# Nanobody design against a bacterial UPF0033 domain-containing protein

Target sequence: MRLTAEPAQTICDDTGQTYVVDAHLDVRGLICPAPALESLKATMALRPGQVLEIVGDWVESKFEVPAAILRPGFSILAILEDEESDLWKIYVRRDH

Starting nanobody, numbered sequentially like the target: EVQLVESGGGLVQAGGSLRLSCVASGITGGLKDMAWYRQPPGNERDWVATITRRRTYYADSVKGRFTVSRDNAKNTLYLQMNSLEPEDTATYYCWDFNRLIWGQGTLVTVSS

All structures and binding changes here are computed predictions, not laboratory measurements.

## Trial 1: Leu100 to Pro

Replacing Leu100 with Pro in the binder's CDR3 leaves computed binding about the same. Proline restricts the loop backbone, but the model finds no reliable placement on the target with either residue. The starting design remains the current lead.

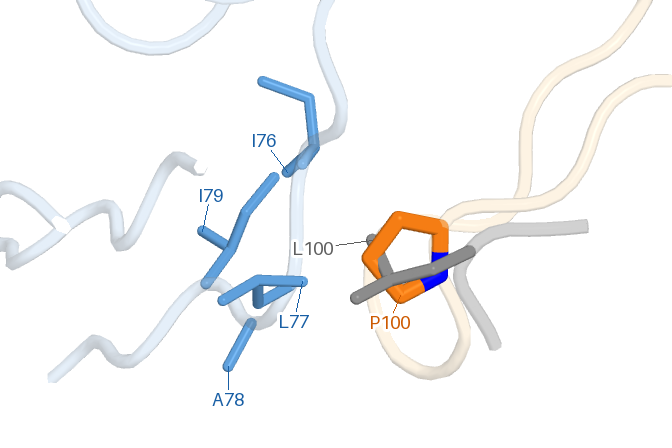
Leu100 to Pro near target Ile76, Leu77, Ala78 and Ile79, with the old side chain gray, the new one orange and target residues blue. Here and below, any dashes link polar atoms that lie close in one sampled model; the text counts only contacts that most of the models share.

## Trial 2: Thr28 to Ile

With Thr28 changed to Ile in CDR1, predicted affinity holds level. Trading a hydroxyl for more hydrocarbon does not settle the binding geometry, and the replacement is dropped.

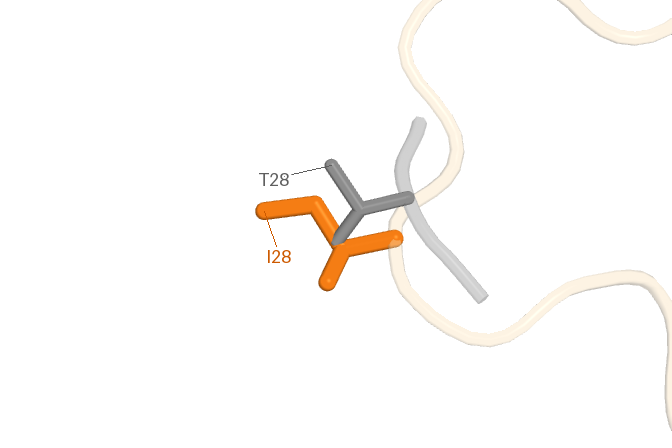
Thr28 to Ile, with no target residue close enough to draw.

## Trial 3: Thr50 to Glu, Trp95 to Arg, Phe97 to Gly, Leu100 to Ile

These replacements, the first in CDR2 and the rest in CDR3, make computed binding go down. They add two charges and remove two aromatic rings, but neither design docks reliably, so no contact explains the loss.

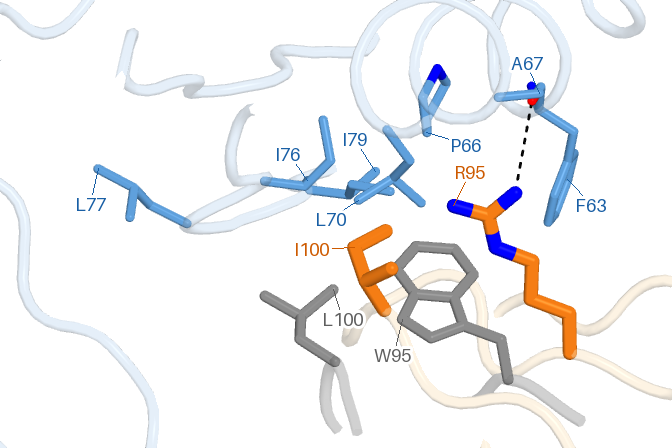
Leu100 to Ile and Trp95 to Arg, with target Phe63, Pro66, Leu70, Ile76 and Ile79.

## Trial 4: Arg99 to Phe

Changing Arg99 to Phe in CDR3 leaves predicted affinity essentially unchanged. An aromatic ring in place of a positive charge still gives no defined interface, so Arg99 stays.

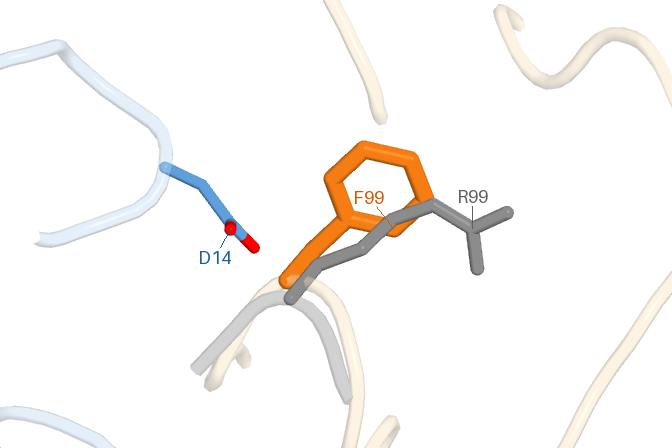
Arg99 to Phe, with target Asp14.

## Trial 5: Asp33 to Ile, Thr50 to Leu, Thr52 to Met, Trp95 to Met

This variant, altered in all three CDRs, is expected to be a weaker binder. Every incoming side chain is hydrophobic, yet the placement remains uncertain. The loss cannot be assigned to any one replacement, and none is kept.

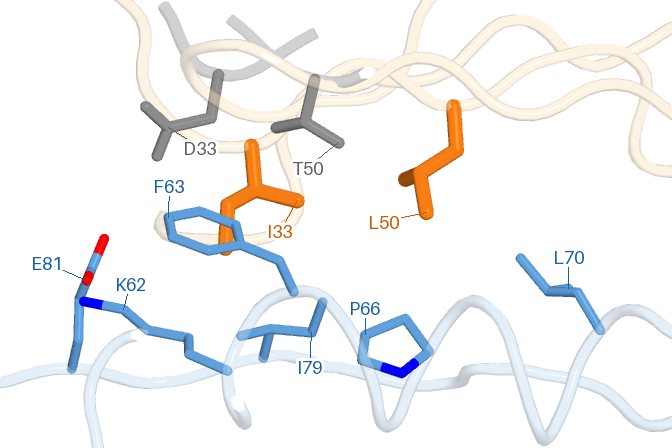
Asp33 to Ile and Thr50 to Leu, with target Lys62, Phe63, Pro66 and Glu81.

## Trial 6: Phe97 to Gly

Replacing Phe97 with Gly on its own leaves computed binding steady. With the complex still undefined, this says little about what the ring could contribute at an interface. The current lead keeps Phe97.

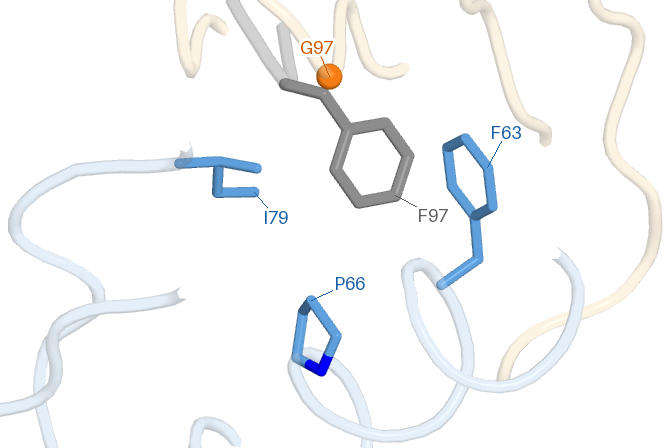
Phe97 to Gly, with target Phe63, Pro66 and Ile79.

## Trial 7: Phe97 to Pro

When Phe97 becomes Pro, predicted affinity falls. Since glycine is tolerated here, proline's backbone constraint is a more likely cause than loss of the ring, though there are no dependable contacts to confirm it.

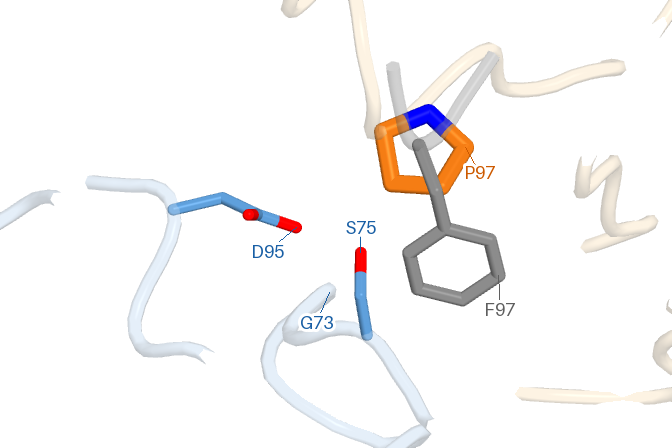
Phe97 to Pro, with the old binder laid onto the new pose near target Gly73, Ser75 and Asp95.

## Trial 8: Trp95 to Tyr

Exchanging Trp95 for Tyr makes no appreciable difference to computed binding. The smaller aromatic residue leaves the docking just as unresolved, and Trp95 is retained.

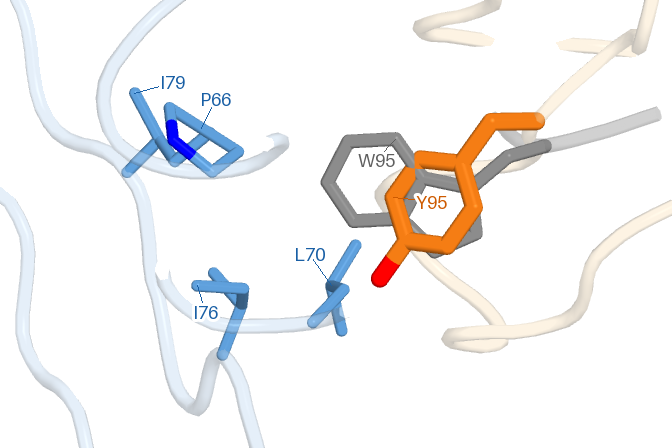
Trp95 to Tyr, with target Pro66, Leu70, Ile76 and Ile79.

## Trial 9: Thr50 to Val

With Thr50 replaced by Val, predicted affinity stays about level. Valine has a similar shape without the hydroxyl, and the binder still has no settled position. The starting design is still the current lead.

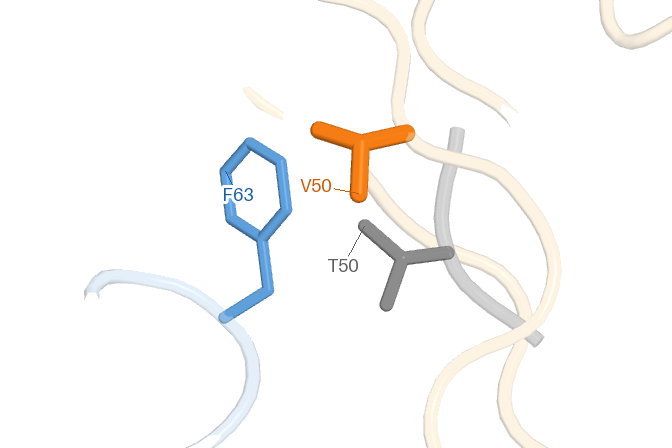
Thr50 to Val, with target Phe63.

## Trial 10: Thr52 to Gly

Replacing Thr52 with Gly in CDR2 makes computed binding go up. The nanobody now has a defined placement, although Gly52 makes no persistent contact with the target. The effect is probably indirect: removing a branched side chain may free space or let the loop bend differently. This variant becomes the current lead.

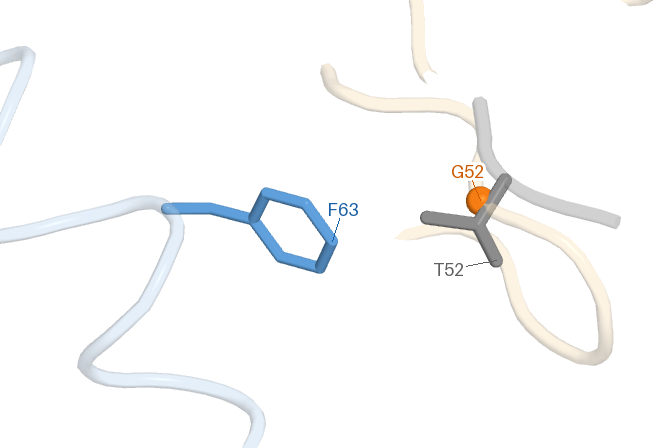
Thr52 to Gly, with target Phe63.

## Trial 11: Leu100 to Pro

Leu100 is again replaced with Pro, now alongside Gly52, and predicted affinity rises sharply. Leu100 rests against Ile76, Leu77 and Ile79 on a target strand, whereas Pro100 lies against Ile76 and Ala78.

New contacts also appear elsewhere. Binder Tyr37 hydrogen-bonds to the backbone of target Ala67, and binder Glu44 forms a salt bridge with target Arg71. Less favorably, binder Arg53 comes close to the similarly charged target Lys62.

The compact, rigid proline may let the framework settle against the target helix. The same replacement has no evident effect in trial 1, so its benefit appears to depend on Gly52. Both are carried forward.

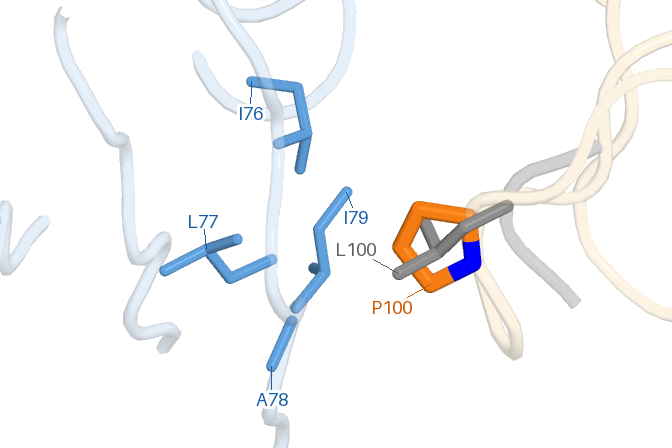
Leu100 to Pro, with target Ile76, Leu77, Ala78 and Ile79.

## Trial 12: Asp33 to Leu, Arg53 to Ala, Phe97 to Lys, Pro100 to Ile

With these four replacements, computed binding goes down steeply, and the defined placement is lost. In the current lead, binder Asp33 forms a salt bridge with target Lys62 and touches Phe63, while binder Arg53 pairs with target Glu81. Each also sits near a like charge. Binder Phe97 covers target Phe63, Pro66 and Ile79.

The variant removes both salt bridges, puts a charge where the ring meets a nonpolar patch, and gives up Pro100. Any of these could contribute, and the set is discarded.

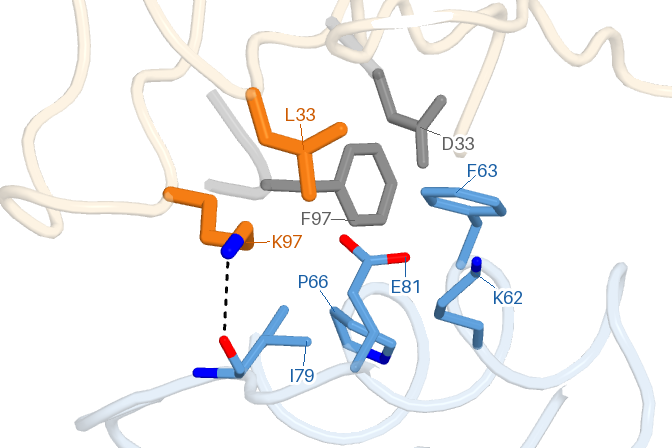
Phe97 to Lys and Asp33 to Leu, with target Lys62, Phe63, Pro66, Ile79 and Glu81.

## Trial 13: Arg53 to Leu, Arg55 to Lys, Phe97 to Tyr, Arg99 to Ser

The design with these two CDR2 and two CDR3 replacements is expected to be a stronger binder. Leu53 and Lys55 make no lasting target contacts, so the former arginines' salt bridges with target Glu81 and Glu60 disappear, as does the like-charge approach to Lys62. Tyr97 keeps the aromatic packing on target Phe63, Pro66 and Ile79. Ser99 hydrogen-bonds to target Asp14, where Arg99 packed and formed a salt bridge.

Those salt bridges are evidently dispensable in this combination. Relief of repulsion near Lys62 may help, but no replacement is isolated. All four enter the current lead.

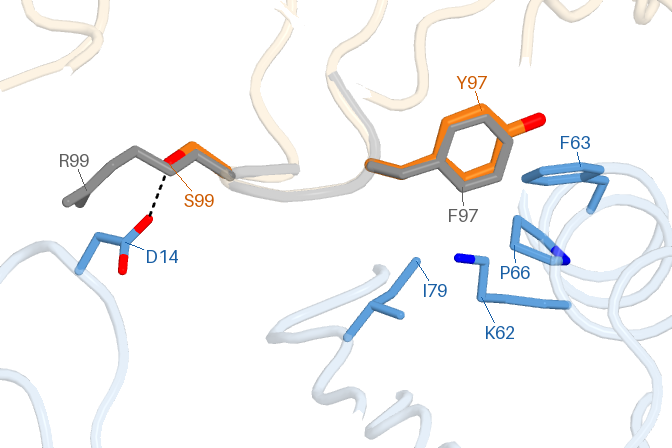
Phe97 to Tyr and Arg99 to Ser, with target Asp14, Lys62, Phe63, Pro66 and Ile79.

## Trial 14: Thr50 to Phe, Tyr57 to Gly, Trp95 to Leu, Ser99 to Asn

Under these replacements predicted affinity falls heavily, and the model can no longer place the binder reliably. In the current lead's CDR2, Thr50 touches target Phe63, and Tyr57 lies against target Glu60 and Phe63. Binder Trp95 spans target Pro66, Leu70, Ile76 and Ile79.

Losing two large rings plausibly strips away much of this packing, while Phe50 may crowd the site and Asn99 may alter the bond to target Asp14. These effects cannot be separated, and none of the replacements is kept.

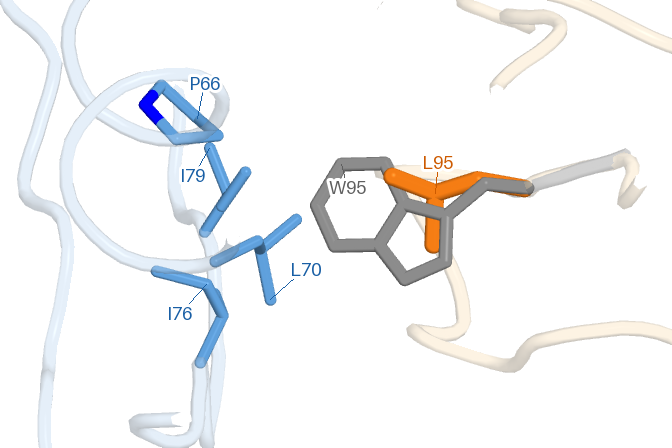
Trp95 to Leu, with the variant laid onto the earlier design's pose near target Pro66, Leu70, Ile76 and Ile79.

## Trial 15: Pro100 to Trp

Replacing Pro100 with Trp alone gives a design expected to be a much weaker binder. Proline's fit against target Ile76 and Ala78 gives way to an unresolved complex. Tryptophan is probably too bulky beside this strand, and it also releases the backbone constraint. Pro100 stays.

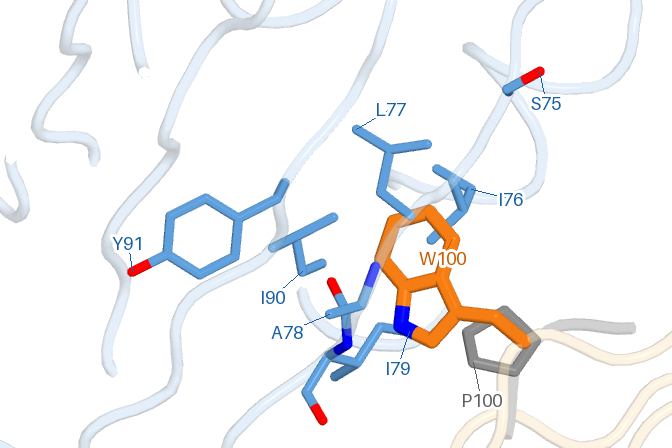
Pro100 to Trp, with the variant laid onto the earlier design's pose near target Ile76, Leu77, Ala78 and Ile79.

## Trial 16: Ser99 to Asp

When Ser99 becomes Asp, computed binding goes down. The serine's hydrogen bond to target Asp14 is replaced by two neighboring negative charges, whose repulsion likely explains the loss. The current lead keeps Ser99.

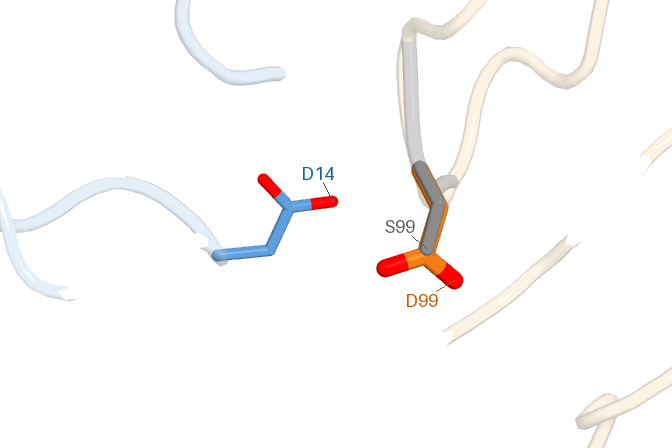
Ser99 to Asp, with target Asp14.

## The final design

The best design comes from trial 13 and carries Gly52, Leu53, Lys55, Tyr97, Ser99 and Pro100. Its interface is modelled with confidence, and its predicted affinity is far above that of the start.

Final sequence: EVQLVESGGGLVQAGGSLRLSCVASGITGGLKDMAWYRQPPGNERDWVATIGLRKTYYADSVKGRFTVSRDNAKNTLYLQMNSLEPEDTATYYCWDYNSPIWGQGTLVTVSS

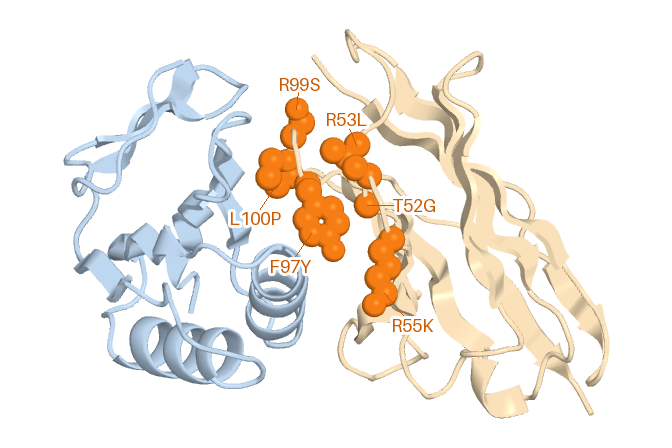
The final complex, with the target pale blue, the binder pale orange and side chains that differ from the start as orange spheres.

## What the target wants from a binder

The predictions favor aromatic cover for the target's nonpolar helix and strand surface. Binder Trp95 and Tyr97 together cover target Phe63, Pro66, Leu70, Ile76 and Ile79, with binder Thr50 and Tyr57 also meeting Phe63. In the framework, Trp47 packs on target Ala67, Trp102 on Leu70, and Tyr37 on both, adding a backbone hydrogen bond to Ala67.

Around this core, the modelled interface pairs opposite charges: binder Asp33 with target Lys62, and binder Glu44 and Asp46 with target Arg71. Position 99 suits a hydrogen-bond donor such as serine facing target Asp14. The clearest single gains come from Gly52 and then, in its presence, Pro100 against target Ile76 and Ala78.

The predictions argue against a bulky ring at binder position 100 and a negative charge at 99. Giving up the aromatic residues at 57, 95 or 97 also looks risky, although once the interface is defined that evidence comes only from combined replacements.